# Side-chain substitutions in a minibinder against RimM

A binder to this site on ribosome maturation factor RimM, from a Candidatus Manganitrophaceae bacterium, had to cover a hydrophobic surface while accommodating the acidic side chains and polar loops at its border. All structures and binding outcomes described here were predicted by computation, and none was measured.

Target sequence: MNEDLITIGKVLKPLGLQGEVKVALLTDFPERFDDLETVTVRRNEGDFFQLDIARVRHGAPFVYLSFVGLTDLAKVRPLQGALLQVPASERVVLREGRYFHSDLLGMDVYTTSGLVLGEISDIIETGSHDVLVVSNGTKEFMIPAHPKFVVSLDLLKKRIVIDPVEGLLDL

Starting binder sequence: GRFARITVTRRSLVPEPLDSLRVTITQPLDEDDPGHLDWLIDRAFRVLNVIAFSERDPFDLENSELESFEVEVFERN

Here is the predicted structure of the unmutated complex.
Amino acid sequence: MNEDLITIGKVLKPLGLQGEVKVALLTDFPERFDDLETVTVRRNEGDFFQLDIARVRHGAPFVYLSFVGLTDLAKVRPLQGALLQVPASERVVLREGRYFHSDLLGMDVYTTSGLVLGEISDIIETGSHDVLVVSNGTKEFMIPAHPKFVVSLDLLKKRIVIDPVEGLLDL
Amino acid sequence: GRFARITVTRRSLVPEPLDSLRVTITQPLDEDDPGHLDWLIDRAFRVLNVIAFSERDPFDLENSELESFEVEVFERN
Repeated sequence: MNEDLITIGKVLKPLGLQGEVKVALLTDFPERFDDLETVTVRRNEGDFFQLDIARVRHGAPFVYLSFVGLTDLAKVRPLQGALLQVPASERVVLREGRYFHSDLLGMDVYTTSGLVLGEISDIIETGSHDVLVVSNGTKEFMIPAHPKFVVSLDLLKKRIVIDPVEGLLDL
Repeated sequence: GRFARITVTRRSLVPEPLDSLRVTITQPLDEDDPGHLDWLIDRAFRVLNVIAFSERDPFDLENSELESFEVEVFERN
């Protein structure tokens, strides 16, 4: 797989004797750990491998992880100091006030059927869900920034996929 | 700079589930463009329409009426 990786956490230290590790959060979206099945563990540029996540426990500003097959202190101790990375294409949960508007401006917008809608040209704050304004040069579309409509978001590829429920794009 | 704060409120004409929907947007205003405020007002109504379309119990725009419409122009640092 030849894609850019983003760092979402750093292993600080083992916690207890059963293979749990304390992880410093390096993402604005800590809930993304809840849906992760695998993560790349990077100890340096040439020393990386994938682990399957067994359990996730939250405790801001940290997260606590355990890994399939790594169930004791001796097996997780070598992970101390390692970076936890995922492909930039991994889905991000949108939450009010949890993304930077500057990160979204200029993103290419697609529907779940592959239709190209345009790029994000503006974001309108409303006191409830923000509204993404998408322009293709001749038409504007307005998409509430809510998981009902936003299926995936890839900050590195500058791509967002929306599910345009019937009638939304005609408003 | 100059800004416009536009608030649109629609009231439901049906007894339930929602009795009103209110949207406020605040946008930079170019006072040198005489059509810009009207364009922003149109934008506020379009925003209300898409918010009404949002989940849970969508607000029924067809069985509603405009309750209030407010525009405030102000200066902000």

In the starting model, the binder's helix laid Val47, Val50, Ile51 and Phe53 across the hydrophobic surface, while Ile25 on its second strand met target Ile124. Binder Arg43 paired with target Asp122 and Glu140, and binder Arg46 also engaged Glu140. Each candidate was made from, and compared with, the best design so far, termed the baseline.

## I25V+R43L+I51V

I25V+R43L+I51V greatly underperformed the starting design in silico. No reliable binding geometry emerged, so new contacts could not be assigned. Leucine could not reproduce the salt bridges of binder Arg43, and the valines shortened side chains that had reached target Ile124 and Val131. Any of these changes may have contributed.

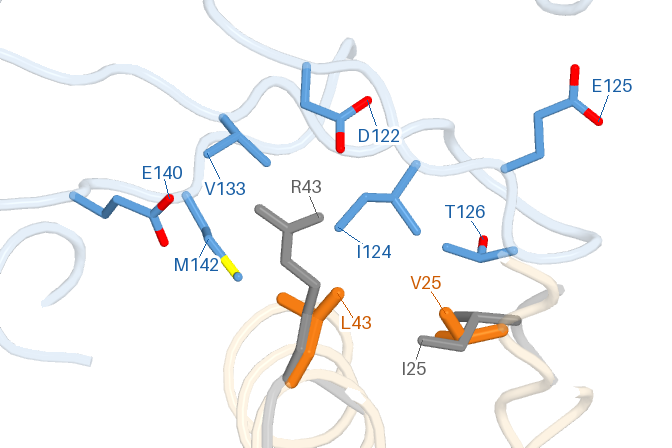
R43L and I25V overlaid on the earlier pose near target Asp122, Ile124 and Glu140, with old side chains gray, new ones orange and target residues blue. In every panel, a dashed line is a polar contact in that particular model; the text goes by what most predictions agree on, which may be fewer bonds.

## E55Y+P58L

E55Y+P58L outperformed the starting design in silico and became the baseline. Binder Glu55 had only grazed target Lys148, whereas Tyr55 rested against target His129, a plausible partner for an aromatic ring. Binder position 58 had no persistent contact before or after. Elsewhere, target Thr126 gained a backbone-to-backbone hydrogen bond with binder Thr24 and packing from binder Ile51.

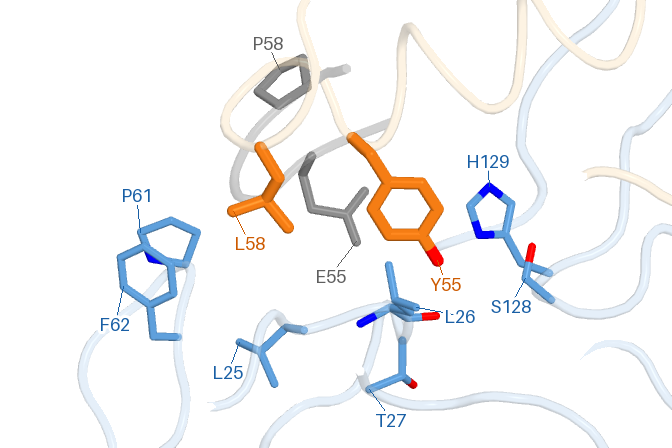
E55Y and P58L near target Leu25, Leu26, Phe62 and His129.

## V50I+I51F+L58F

In silico, V50I+I51F+L58F underperformed by a wide margin. Binder position 50 lost target Val131, position 51 lost target His129, and position 58 remained unengaged. The binder shifted, giving up its hydrogen bonds to the target backbone at Thr126 and Glu140. The larger helix side chains may have been too bulky for the original fit.

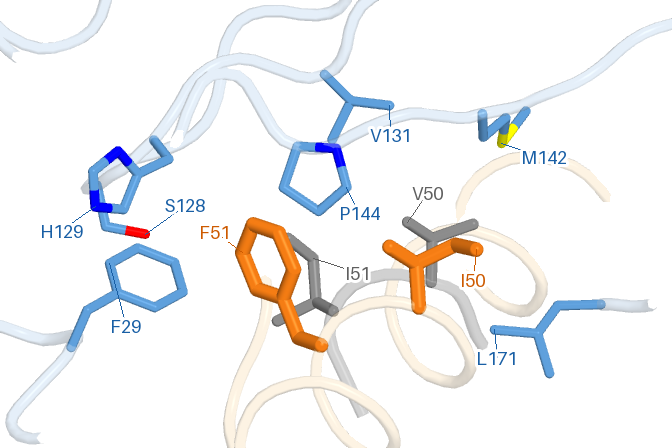
V50I and I51F near target His129, Val131, Met142 and Pro144.

## V47Q+N49Y+Y55N

The candidate V47Q+N49Y+Y55N underperformed severely in silico and could not be placed reliably on the target. Glutamine put a polar amide where binder Val47 had covered target Ile124 and Met142, and Y55N removed the ring beside target His129. Both were plausible liabilities, although the tyrosine replacing binder Asn49, which had brushed target Leu171, could not be excluded.

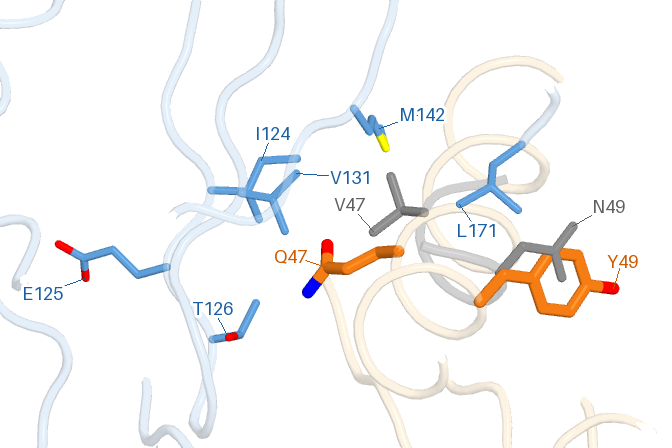
V47Q and N49Y near target Ile124, Met142 and Leu171.

## L18W+I51L

L18W+I51L also greatly underperformed in silico. Binder Trp18 made new contacts with target Ala24 and Leu26, while binder Leu51 kept target Thr126 and Val131 but lost His129. Binder Thr24 lost its backbone hydrogen bond, and binder Val50 left target Val131. Altered branching at position 51 or the bulky tryptophan may have disturbed the central packing.

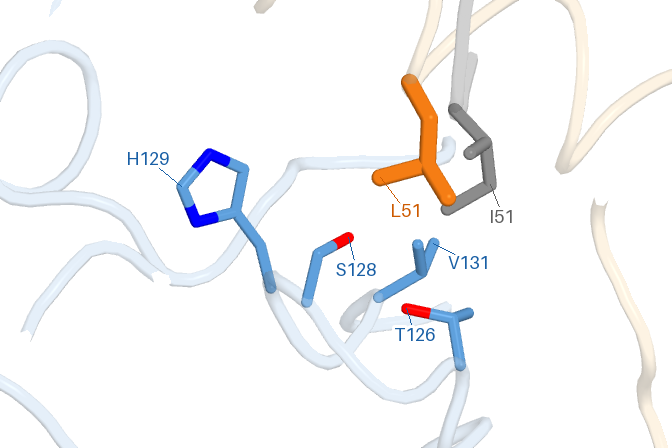
I51L near target Thr126, His129 and Val131.

## R10M+E16R+N49R+S54L

R10M+E16R+N49R+S54L outperformed the baseline in silico, and all four substitutions were carried forward. Binder Ser54 had hydrogen-bonded to target His129; Leu54 instead nestled among target His129, Pro144, His146 and Phe149, whose rings offered surfaces suited to a nonpolar side chain. This was the likeliest source of the gain, though it was not tested alone. Binder positions 10 and 16 remained unengaged, and position 49 still only skimmed target Leu171. Binder Arg46 gained a hydrogen bond to the backbone of that leucine.

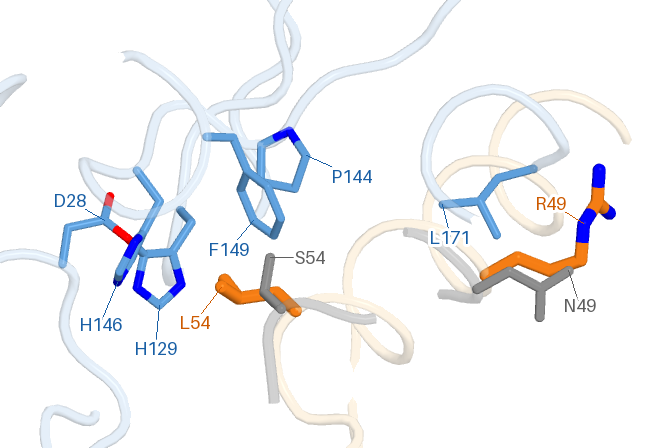
S54L and N49R near target His129, Pro144, His146, Phe149 and Leu171.

## I25P+R43K+L54A+L58G

With I25P+R43K+L54A+L58G, the binder underperformed heavily in silico. Its Lys43 kept the salt bridges but left target Ile124, which Pro25, a poor strand former, now scarcely reached. Binder Ala54 lost target His129 and His146, and Gly58 lost the glancing contacts that Leu58 made in this baseline. The pose moved, and binder Thr24 switched its backbone partner from target Thr126 to Glu125. Preserving charge was apparently insufficient amid these changes.

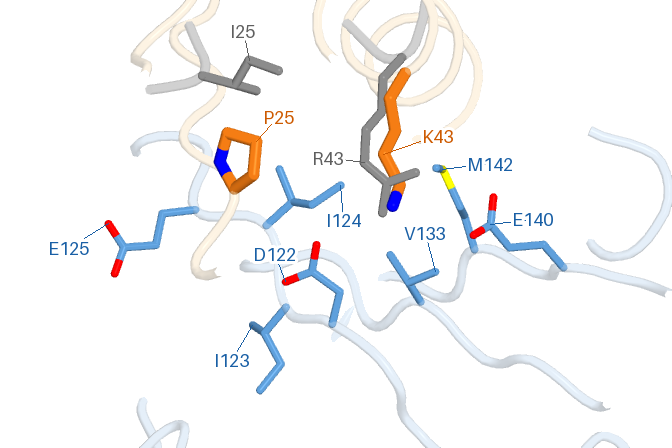
R43K and I25P near target Asp122, Ile124 and Glu140.

## L18E+R46L+L54I

L18E+R46L+L54I greatly underperformed the baseline in silico. Binder Leu46 still touched target Met142 but could not replace arginine's salt bridge to Glu140 or its hydrogen bonds to the target backbone. Binder Ile54 lost target His146 and Phe149, suggesting that leucine's shape mattered as well as its hydrophobicity. Binder Glu18 gave up the contact that Leu18 now made with target Leu26.

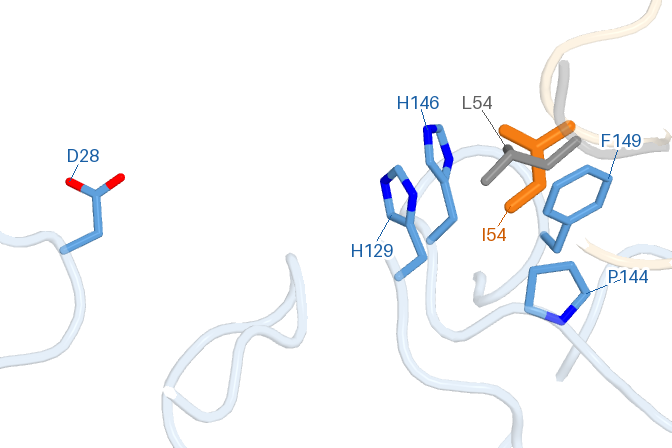
L54I near target His129, Pro144, His146 and Phe149.

## R43Q+Y55F

The pair R43Q+Y55F underperformed in silico. The binder's neutral Gln43 lost the salt bridges to target Asp122 and Glu140 and made only marginal contact. Its Phe55 stayed against target His129 but, lacking a hydroxyl, lost the hydrogen bonds that Tyr55 made to that histidine and the target Leu26 backbone. Binder Arg46 also lost its bonds to the target backbone, so diminished polar pairing was a likely cause.

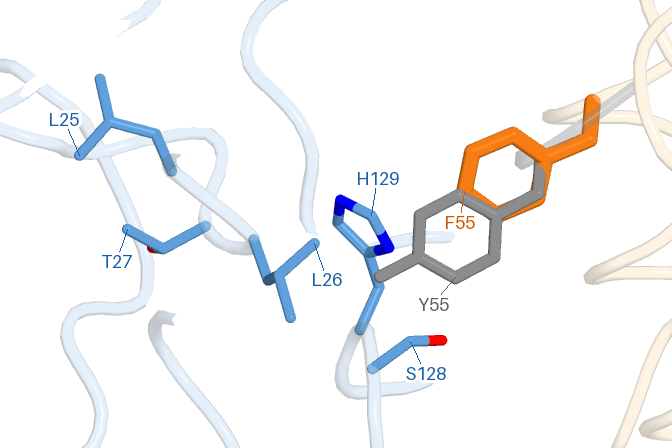
Y55F near target Leu26 and His129.

## V50N+F53L

In silico, V50N+F53L underperformed the baseline. Binder Asn50 hydrogen-bonded to the target backbone at Met142 and Leu168 but surrendered valine's packing against Val131, Met142 and Leu171. Binder Leu53 gained a backbone hydrogen bond to target Lys148 while losing Val165, Gly167 and Leu171. The new polar bonds seemingly did not repay the lost nonpolar coverage.

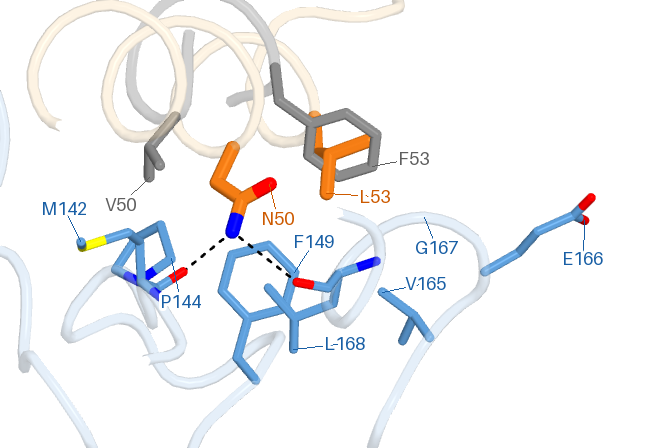
F53L and V50N near target Met142, Pro144, Phe149 and Leu168.

## V23I+R43Q+F53Y+Y55F

V23I+R43Q+F53Y+Y55F underperformed by a large margin in silico. It repeated the polar losses at binder positions 43 and 55, while position 23 remained peripheral. Binder Tyr53 hydrogen-bonded to the target Glu166 backbone but lost Val165 and Gly167. The deficit exceeded that of R43Q+Y55F, suggesting that the added hydroxyl fitted poorly, although V23I could have contributed.

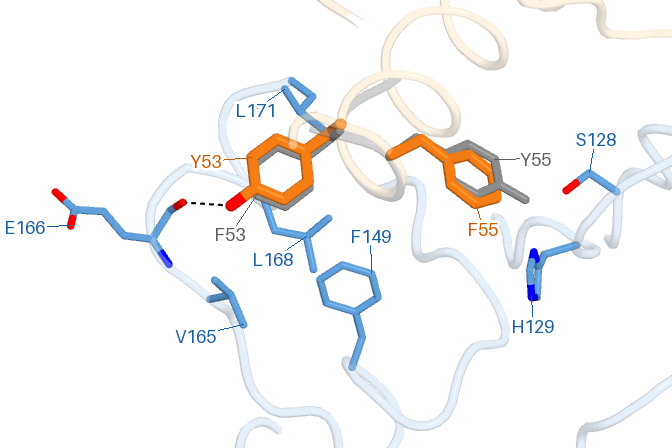
F53Y and Y55F near target His129, Phe149, Glu166 and Leu168.

## L18E+F53D

The combination L18E+F53D underperformed severely in silico. Of the target patch covered by binder Phe53, aspartate retained only Leu171, and binder Glu18 again lost target Leu26. A short carboxylate, costly to strip of water, was probably a poor match for target Phe149, Val165 and Leu168.

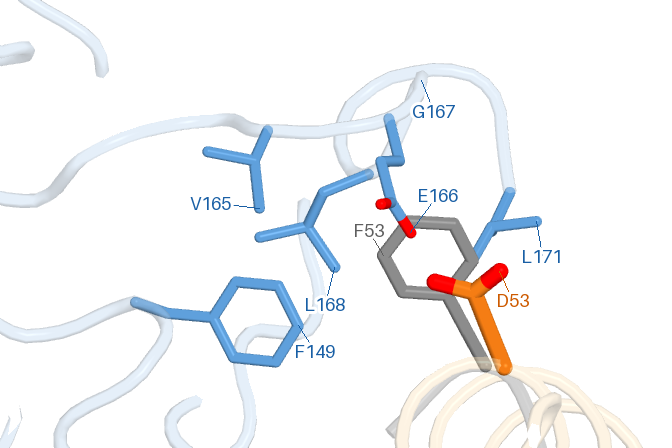
F53D near target Phe149, Val165, Leu168 and Leu171.

## L13R+R49E+F53L

L13R+R49E+F53L underperformed in silico. Binder Arg13 remained unengaged and Glu49 settled against target Leu171, but binder Leu53 lost target Phe149, Val165 and Gly167. The binder's hydrogen bonds to the target backbone at Thr126 and Leu171 also disappeared. As in V50N+F53L, leucine appeared too small to replace the aromatic ring.

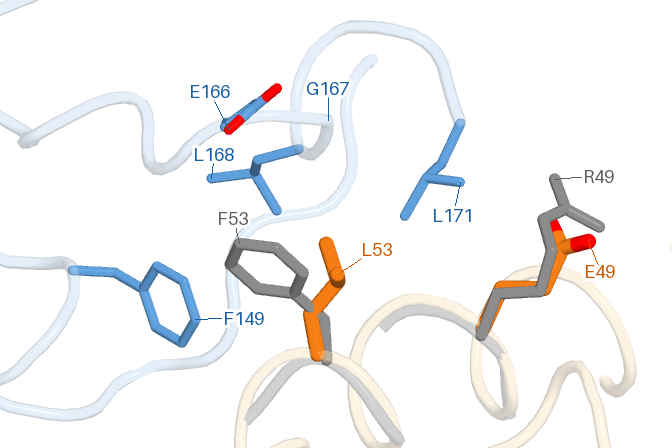
F53L and R49E near target Phe149, Leu168 and Leu171.

## I25T+R43H+I51L

The binder carrying I25T+R43H+I51L underperformed in silico. Its Thr25 still met target Ile124, and its Leu51 added target Val131 and Pro144. Binder His43, however, offered a hydrogen bond to target Glu140 in place of arginine's salt bridges. The pose shifted, and binder Thr24 lost its backbone bond. The shorter, mostly neutral histidine may have cost more than the added packing returned.

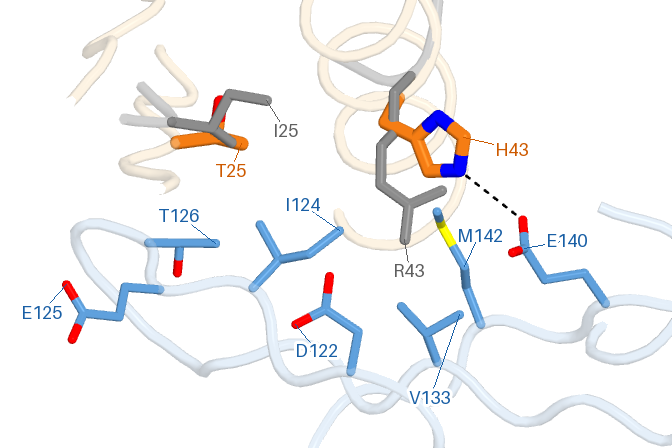
R43H and I25T near target Asp122, Ile124 and Glu140.

## E31I+D42R+L58Q

In silico, E31I+D42R+L58Q outperformed the baseline and replaced it. None of the new side chains touched the target consistently, and binder position 58 lost its faint contacts with target Ala24, Leu25 and Phe62. The binder's net charge moved in the positive direction, but the contacts did not explain the improvement.

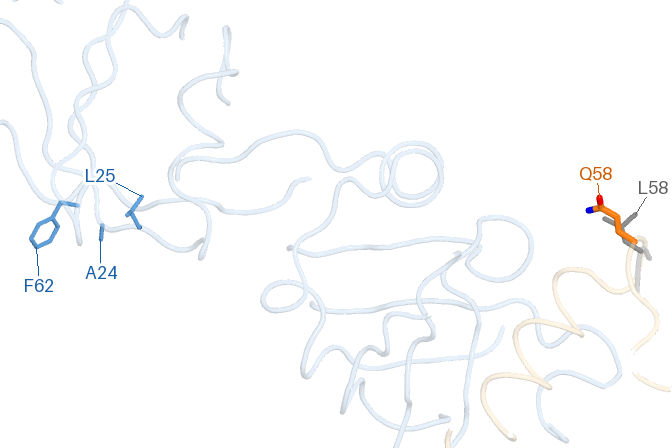
L58Q near target Ala24, Leu25 and Phe62.

## S20H+W39F+Y55G+R56P

S20H+W39F+Y55G+R56P underperformed the new baseline in silico. Binder Gly55 lost the hydrogen bond to target His129, Pro56 lost light contacts with target Phe149 and Val165, and binder Ile51 left target Val131. Binder positions 20 and 39 were unengaged throughout. Glycine followed by proline may also have reshaped the end of the helix.

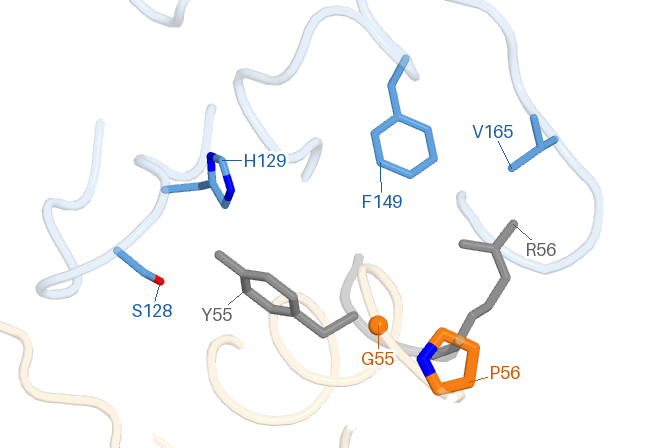
Y55G and R56P near target His129, Phe149 and Val165.

## The final design and the preferences of the site

The best design combined R10M+E16R+E31I+D42R+N49R+S54L+E55Y+P58Q, with position 58 having passed through leucine. It far outperformed the starting design in silico, and its interface was predicted with confidence.

Final binder sequence: GRFARITVTMRSLVPRPLDSLRVTITQPLDIDDPGHLDWLIRRAFRVLRVIAFLYRDQFDLENSELESFEVEVFERN

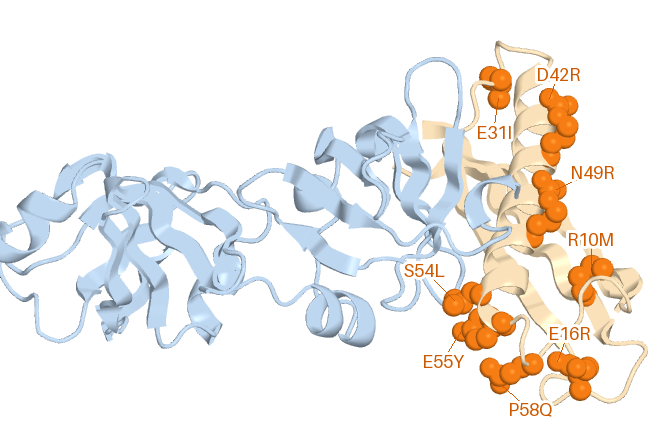
The final complex, with the target pale blue, the binder pale orange and side chains that differ from the start as orange spheres.

The predictions favored a compact aliphatic center, with binder Ile25, Val47, Val50 and Ile51 covering target Ile124, Val131 and Met142. Beside it, they favored binder Phe53 against target Phe149, Leu168 and Leu171, and binder Leu54 among target His129, Pro144, His146 and Phe149. At the polar border, they favored arginines at binder positions 43 and 46 facing target Glu140, a tyrosine at 55 hydrogen-bonded to target His129, and backbone pairing between binder Thr24 and target Thr126.

Because substitutions were always combined, individual preferences remained inferences. The predictions disfavored candidates that replaced either interface arginine, introduced bulk or polarity into the aliphatic center, exchanged Phe53, shortened or rebranched Leu54, or removed the hydroxyl or ring of Tyr55.